# Mutating a minibinder against a winged helix-turn-helix regulator

The target is a bacterial winged helix-turn-helix transcriptional regulator.

Target sequence: MTKSLVEKVYTYNKALSEPQRIKMMKIICSTEENTICVSDIARILNISQPAATKHLKILCDAGFIKRKRIGSNVFYTEDIATIEDYKKVLEYSFVQGFKPCRFGYDCDNCPYKETCA

Starting binder sequence: MKWSDDEEEAIEKLSSLVQQLQPAIIEMFRDARRSRDGRKRRERFREIFRSVLEKVFSLLEEFFS

Co-folded model of the target and the binder:
């Protein structure tokens, strides 16, 4: 894993912190592959195509959706593996980053205070 | 496509919860291992973060399963 846990969570959270992008994900997940394009998304959400393109790029860069050109058309489909990775990364952050101190936070008597993890 | 009021509320809630996770995660990992006070702040944020995380998982399952 070459990207840090914090970097992955930051990227994922930023992508999903905007209500319009959550709506886009919901639309894309409810459609079949190779059916939804930027003009459809802009129409459904009542936003401009440039605004929709900007949001879709953020989702693509985070890996939540895949962009595919077929002829003159560009379609979007969800990447379920990334949604599952988001859940895993959040759960791992909770388990590893928030483990309670097994020494009662008594750092003066802790054998691990120099390398506490 | 028309979003129901309940759907709009759930979407806004998911967005807000995700926004809450970002700074809490960054701060906790940056400071979690340096001091006793940092560890106590992490433990308090852990309880809040767990509650928020459970809600996020529930909404993700509802929206994308």
């Amino acid at each position: 894993m070459t990207k840090s846990l914090v970097e992955k969570v930051y990227t994922y959270n930023k992508a999903l912190s905007e209500p319009q992008r959550i709506k886009m994900m919901k639309i894309i997940c409810s459609t079949e592959e190779n059916t939804i394009c930027v003009s459809d998304i802009a129409r459904i959400l009542n936003i401009s195509q440039p605004a929709a393109t900007k949001h879709l790029k953020i989702l693509c860069d985070a890996g939540f959706i895949k962009r595919k050109r077929i002829g003159s058309n560009v379609f979007y489909t969800e990447d379920i593996a990334t949604i599952e990775d988001y859940k895993k990364v959040l759960e791992y952050s909770f388990v590893q980053g928030f483990k309670p101190c097994r020494f009662g936070y008594d750092c003066d008597n802790c054998p691990y205070k120099e390398t506490c993890a | 496509m028309k979003w129901s009021d309940d759907e709009e509320e759930a979407i806004e809630k998911l967005s807000s919860l995700v926004q809450q996770l970002q700074p809490a995660i960054i701060e906790m990992f940056r400071d979690a291992r340096r001091s006793r006070d940092g560890r106590k702040r992490r433990e308090r944020f852990r309880e809040i973060f767990r509650s928020v995380l459970e809600k996020v998982f529930s909404l993700l399952e509802e929206f994308f399963s």

All structures and binding effects here are predictions from computer-modelled interfaces, not measurements.

## Design 1: M1L and Q19L

M1L and Q19L leave the binder predicted to be about as good as the starting sequence, which remains the working design. In the binder's N-terminal loop, Met1 only grazes target Ile27 and Ile44, and leucine is just as peripheral. On helix 1, binder Gln19 hydrogen-bonds to the backbone of target Ser17. Leucine keeps the packing but cannot make that bond, and binder Ser15 loses its own bond to the same backbone, so neither seems essential.

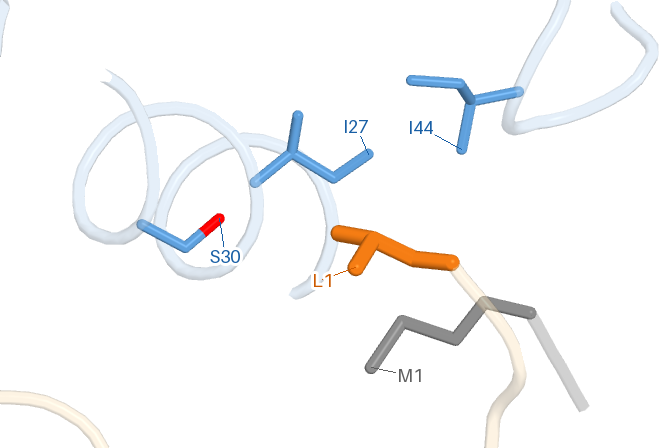
M1L, with the old side chain in gray, the new one in orange, and target Ile27, Ser30 and Ile44 in blue. Here and below, any dashes link polar atoms that lie close in one sampled model; the text goes by what most predictions agree on, which may be fewer bonds.

## Design 2: Q19R and E43D

If Q19R and E43D are made, predicted binding is comparable. Arginine can donate hydrogen bonds too, and it reproduces the glutamine's bond and packing with target Ser17. Binder position 43, on helix 2, has no lasting target contact with either acidic side chain. Neither mutation is kept.

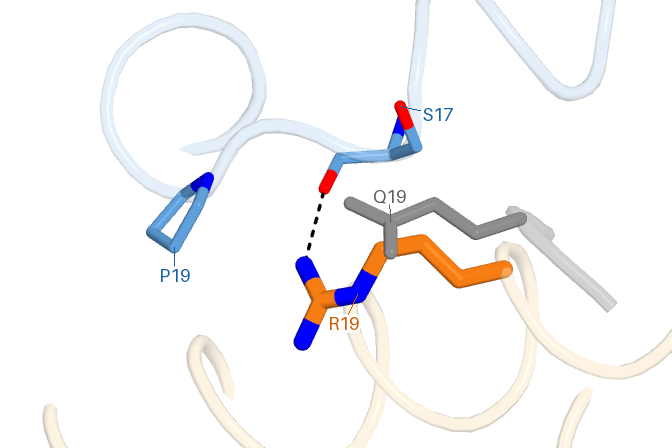
Q19R beside target Ser17 and Pro19.

## Design 3: K2F

Modelled engagement of the target by the K2F variant is essentially unchanged. Binder Lys2 has no stable partner, whereas phenylalanine lies against target Ile27, Ser30, Thr31 and Ile44. The contacts don't explain why this extra packing from the loop brings no benefit, and the working design keeps its lysine.

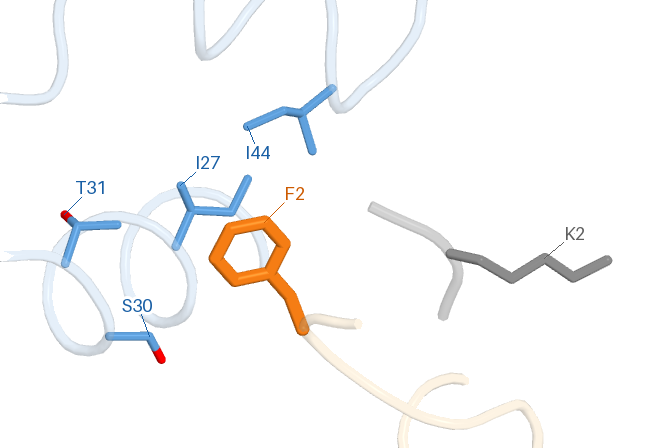
K2F near target Ile27, Ser30, Thr31 and Ile44, with the old binder laid onto the new pose.

## Design 4: I11V and F63G

I11V and F63G leave a far weaker predicted binder, and both are discarded. In the working design, Ile11 on helix 1 sits against target Pro19, Ile22 and Lys23, while Phe63 on helix 2 covers target Ile22 and Lys26. The variant cannot be placed reliably on the target.

Both mutations remove nonpolar bulk around target Ile22, and glycine also tends to loosen a helix. Either effect could contribute, but the pair doesn't show which mutation is responsible.

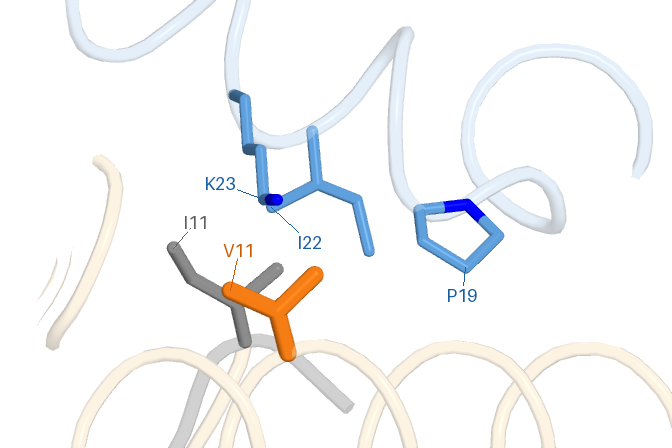
I11V with target Pro19, Ile22 and Lys23.

## Design 5: R46V and F63L

With R46V and F63L, binding is expected to be better, and both enter the working design. On helix 2, binder Arg46 rests on target Phe98, while valine contacts target Phe94 and Gly97 as well. A compact nonpolar side chain plausibly suits this aromatic patch. Nearby, binder Arg42 gains a hydrogen bond to the backbone of target Gly97, although binder Met28 and Phe29 lose some packing.

Binder Leu63 gives up the phenylalanine's contact with target Ile22, but stays against target Lys26 and hydrogen-bonds to it through its own backbone. The gain could come from either site or both.

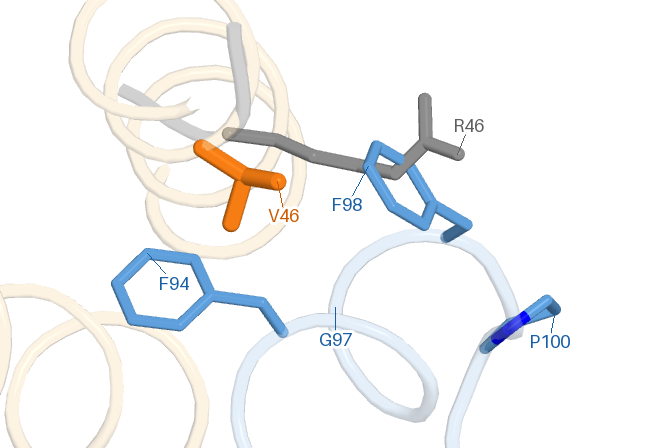
R46V with target Phe94, Gly97, Phe98 and Pro100.

## Design 6: I25A and L53M

Predicted engagement holds about steady with I25A and L53M, so neither is carried forward. Alanine on helix 1 loses the contact that binder Ile25 makes with target Val9. On helix 2, Leu53 touches target Leu90 and Phe94, and methionine retains only the first. Those two lost contacts appear dispensable, at least in this combination.

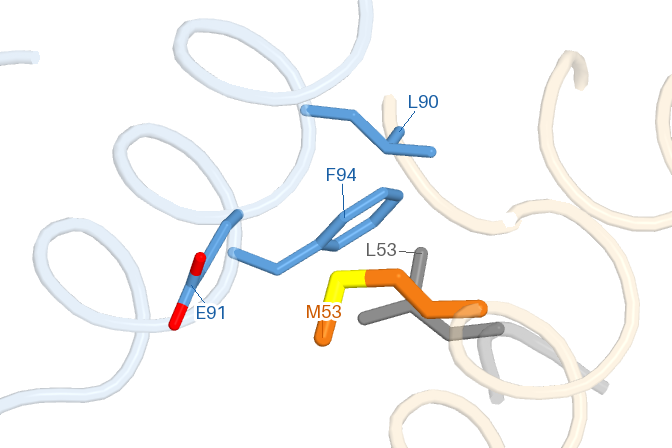
L53M beside target Leu90, Glu91 and Phe94.

## Design 7: S15A and V46W

S15A and V46W give a binder computed to be about equally good, and the working design stays put. Binder Ser15 touches target Ser17 and Pro19, while alanine keeps only the proline. Tryptophan at binder position 46 still meets target Phe94 and Phe98, though no longer Gly97. That site seems to accept nonpolar side chains of very different sizes, with no evident reward for bulk.

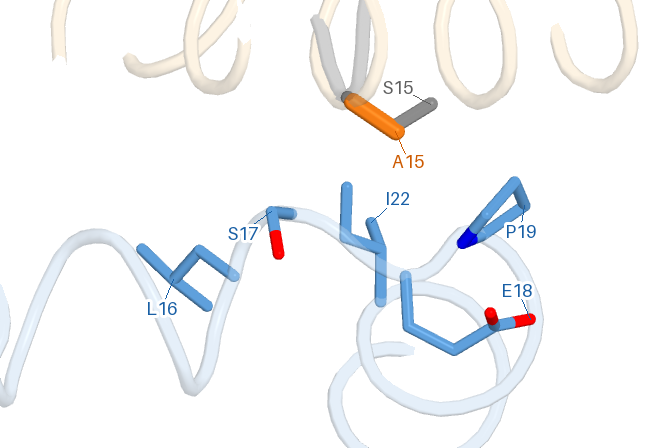
S15A with target Leu16, Ser17, Glu18, Pro19 and Ile22.

## Design 8: E43F

If E43F is made, binding is expected to be comparable. Binder Glu43 only brushes target Gly97, and phenylalanine does little more with target Phe98. The position probably lies too far toward the rim for a ring to join the aromatic patch. The mutation is dropped.

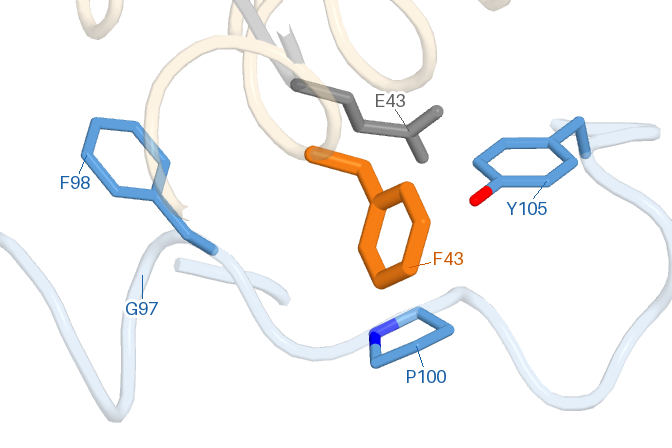
E43F near target Gly97, Phe98, Pro100 and Tyr105.

## Design 9: V46I and L63E

Modelled engagement by the variant carrying V46I and L63E falls sharply, and neither is kept. No dependable bound arrangement emerges, so only the old contacts offer clues: binder Val46 on target Phe94, Gly97 and Phe98, and binder Leu63 on target Lys26.

Isoleucine is a modest change at a site that accommodates tryptophan, which makes L63E the likelier cause, though it isn't isolated. Glutamate might look like a good partner for lysine, but much of a lysine side chain is hydrocarbon. A need for nonpolar packing would fit phenylalanine and leucine being tolerated here while the glycine and glutamate designs fare badly.

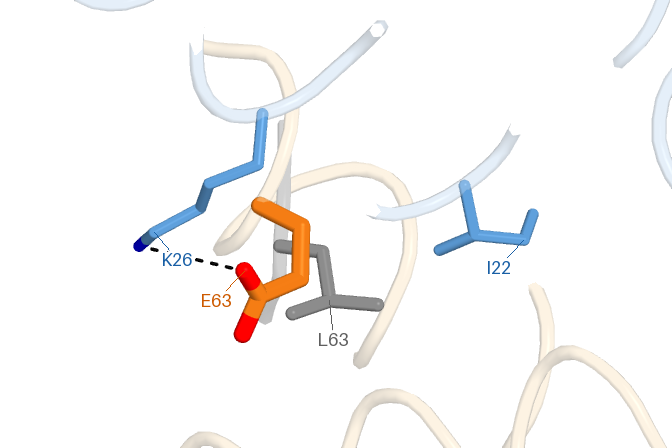
L63E beside target Ile22 and Lys26.

## Design 10: L60Q

L60Q leaves the binder far weaker in the prediction and is rejected. Binder Leu60, on helix 2, nestles against target Tyr86 and Lys87, and with glutamine there is no convincing model of the complex. This time a single mutation is responsible. Glutamine is similar in size, so the likely problem is burying a polar amide where the target favors hydrocarbon.

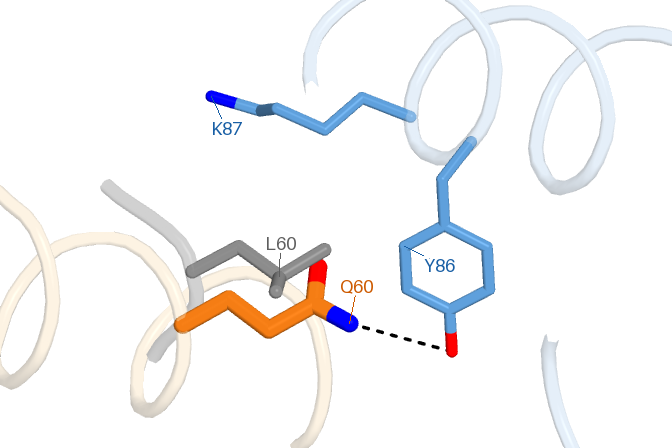
L60Q with target Tyr86 and Lys87.

## Design 11: R42Q

With R42Q, predicted binding is much the same. Binder Arg42 hydrogen-bonds to the backbone of target Gln96 and Gly97, whereas glutamine leans on target Phe98. Binder Phe29 and Phe45 also pick up contacts with target Leu5 and Phe94, respectively. Either the bonds matter little or the new packing offsets their loss. The arginine stays.

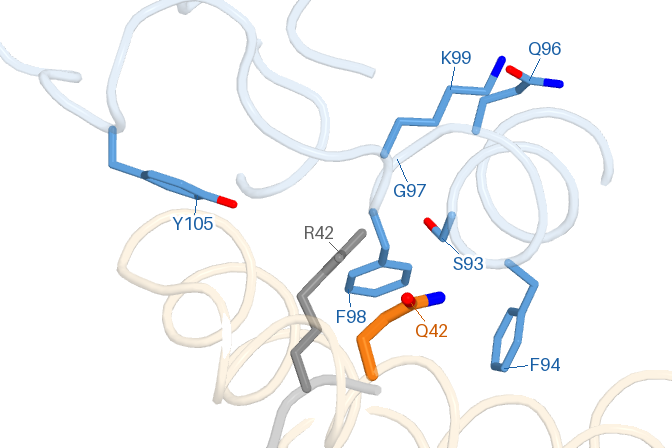
R42Q among target residues including Phe94, Gln96, Gly97 and Phe98.

## Design 12: L53F and L60Q

Computed engagement drops steeply with L53F and L60Q, and the pair is set aside. The original leucines contact target Leu90 and Phe94, and target Tyr86 and Lys87, respectively, but the variant's placement is too uncertain to read. L60Q is enough to cause such a loss alone, so all we learn about L53F is that it doesn't rescue it.

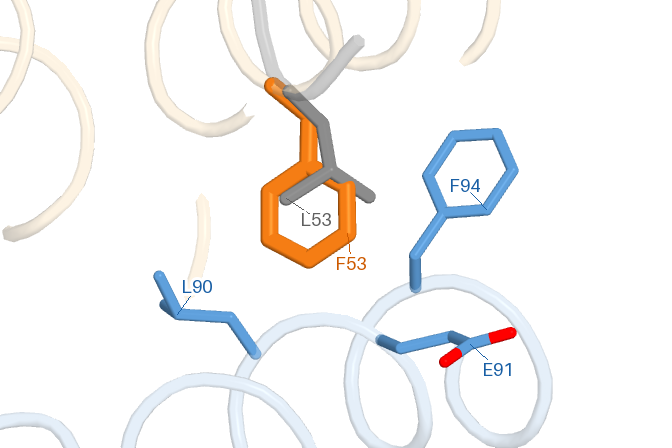
L53F beside target Leu90, Glu91 and Phe94.

## Design 13: L53K

L53K makes for a stronger predicted binder and joins the working design. Lysine preserves the leucine's packing against target Leu90 and Phe94 and adds a salt bridge to target Glu91. Its hydrocarbon stem can stand in for leucine while its charged tip reaches the acid. That pairing, which neither leucine nor methionine can offer, is the probable source of the gain.

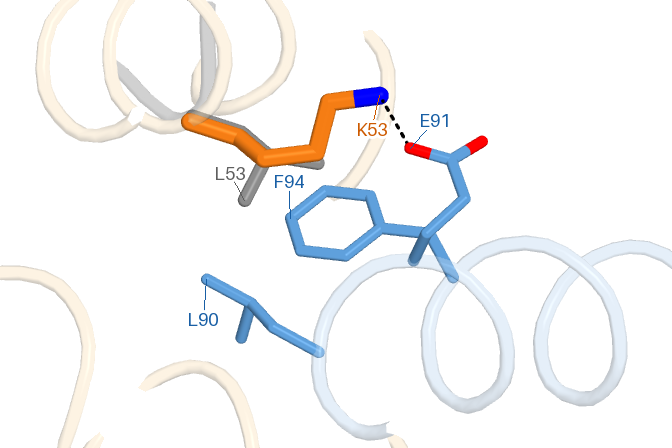
L53K beside target Leu90, Glu91 and Phe94.

## Design 14: E7D and Q22F

If E7D and Q22F are made on helix 1, binding is predicted to be comparable. Binder Glu7 forms a salt bridge with target Lys26, which the shorter aspartate hardly reaches. Binder Gln22 hydrogen-bonds to target Asn13 and the backbone of target Tyr10. Phenylalanine loses those bonds but packs against both residues and target Lys14. Added packing may balance the lost polar contacts, and neither mutation is adopted.

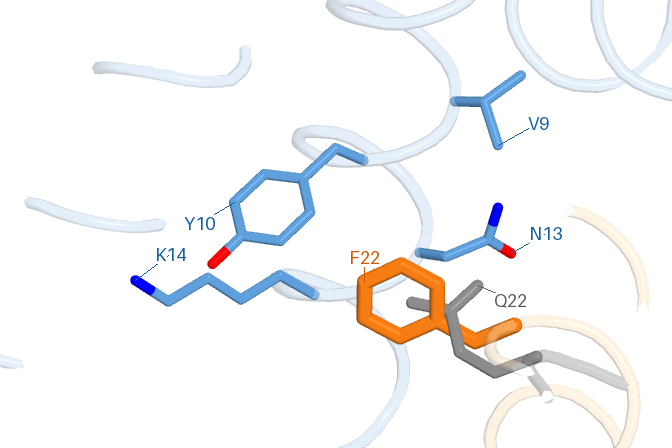
Q22F with target Val9, Tyr10, Asn13 and Lys14.

## Design 15: W3F and G38S

Predicted engagement strengthens with W3F and G38S, and both loop mutations are kept. Binder Trp3 contacts target Lys23, Ile27 and Leu45, and the smaller phenylalanine trades Leu45 for target Lys26. Binder position 38 makes no sustained target contact before or after.

Elsewhere, binder Met28 and Phe29 gain packing on target Phe98, while binder Arg42 lets go of target Gly97. The smaller ring may fit better, or serine may alter its loop and shift the neighboring helices. This design cannot separate the two.

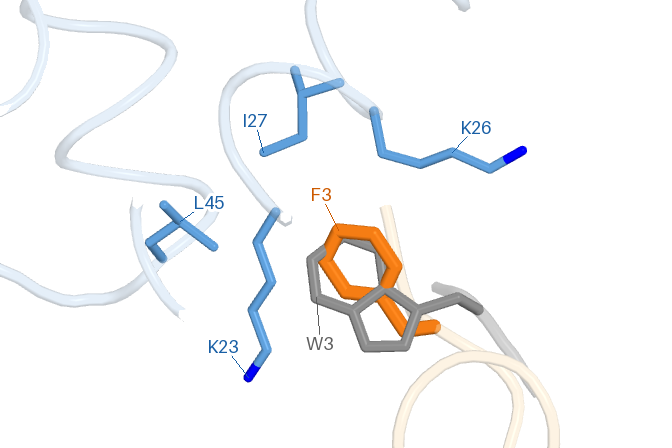
W3F with target Lys23, Lys26, Ile27 and Leu45.

## Design 16: R33D

R33D leaves a weaker predicted binder and is not kept. Binder Arg33, on helix 1, only skims target Tyr105, and aspartate has no regular partner. Farther away, binder Gln22 loses its bond to target Asn13 and binder Phe29 loses contact with target Leu5 and Gly97, though other packing appears. The local contacts don't explain the loss, which may be an indirect effect of reversing the charge or of aspartate's lower helix propensity.

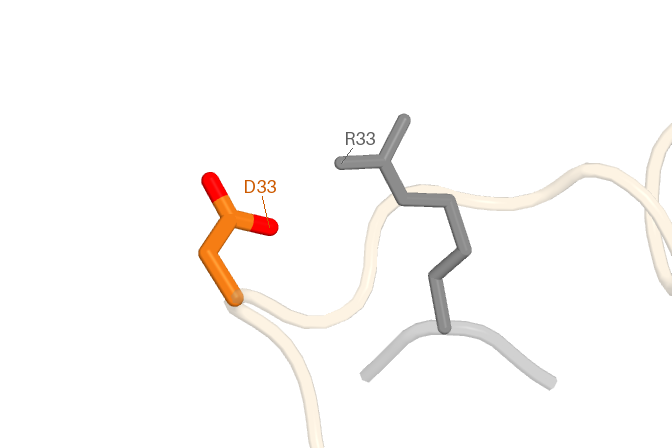
R33D, with the old binder laid onto the new pose and no target residue close enough to be drawn.

## What this target wants from a binder

The best overall is design 15, which carries W3F, G38S, R46V, L53K and F63L. Its interface is modelled with confidence, and it is predicted to bind far better than the start.

Final binder sequence: MKFSDDEEEAIEKLSSLVQQLQPAIIEMFRDARRSRDSRKRRERFVEIFRSVKEKVFSLLEELFS

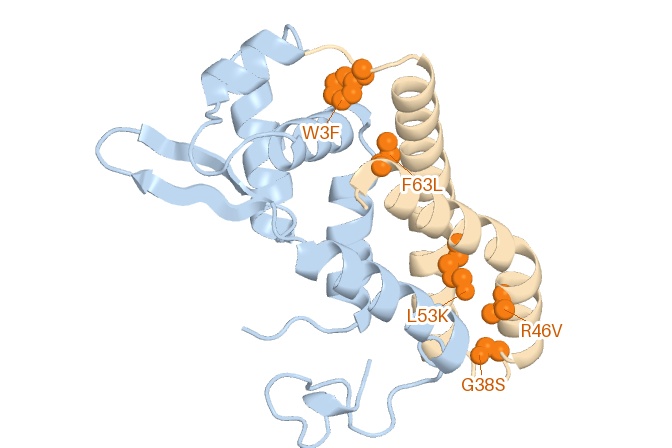
The final complex, with the target in pale blue, the binder in pale orange and side chains that differ from the start as orange spheres.

The predictions favor a largely nonpolar face spread across both binder helices. The clearest preference is for leucine at binder position 60, against target Ile83, Tyr86 and Lys87. Paired mutations suggest also keeping nonpolar bulk at binder positions 11 and 63, around target Ile22 and Lys26. Binder Val18, Phe29, Phe57 and Phe64 pack against the target too, although no mutation tests them.

At binder position 53, the predictions favor lysine, which both packs and pairs with target Glu91. Valine at binder position 46 near target Phe94, and phenylalanine at binder position 3 near target Ile27, each belong to an improved design but share the credit with another mutation. Binder positions 15, 19, 22 and 42 look tolerant.

The predictions argue against glutamine at binder position 60, aspartate at 33 and, less certainly, glycine or glutamate at 63. Extra aromatic rings at the rim, at binder positions 2 and 43, bring no predicted advantage.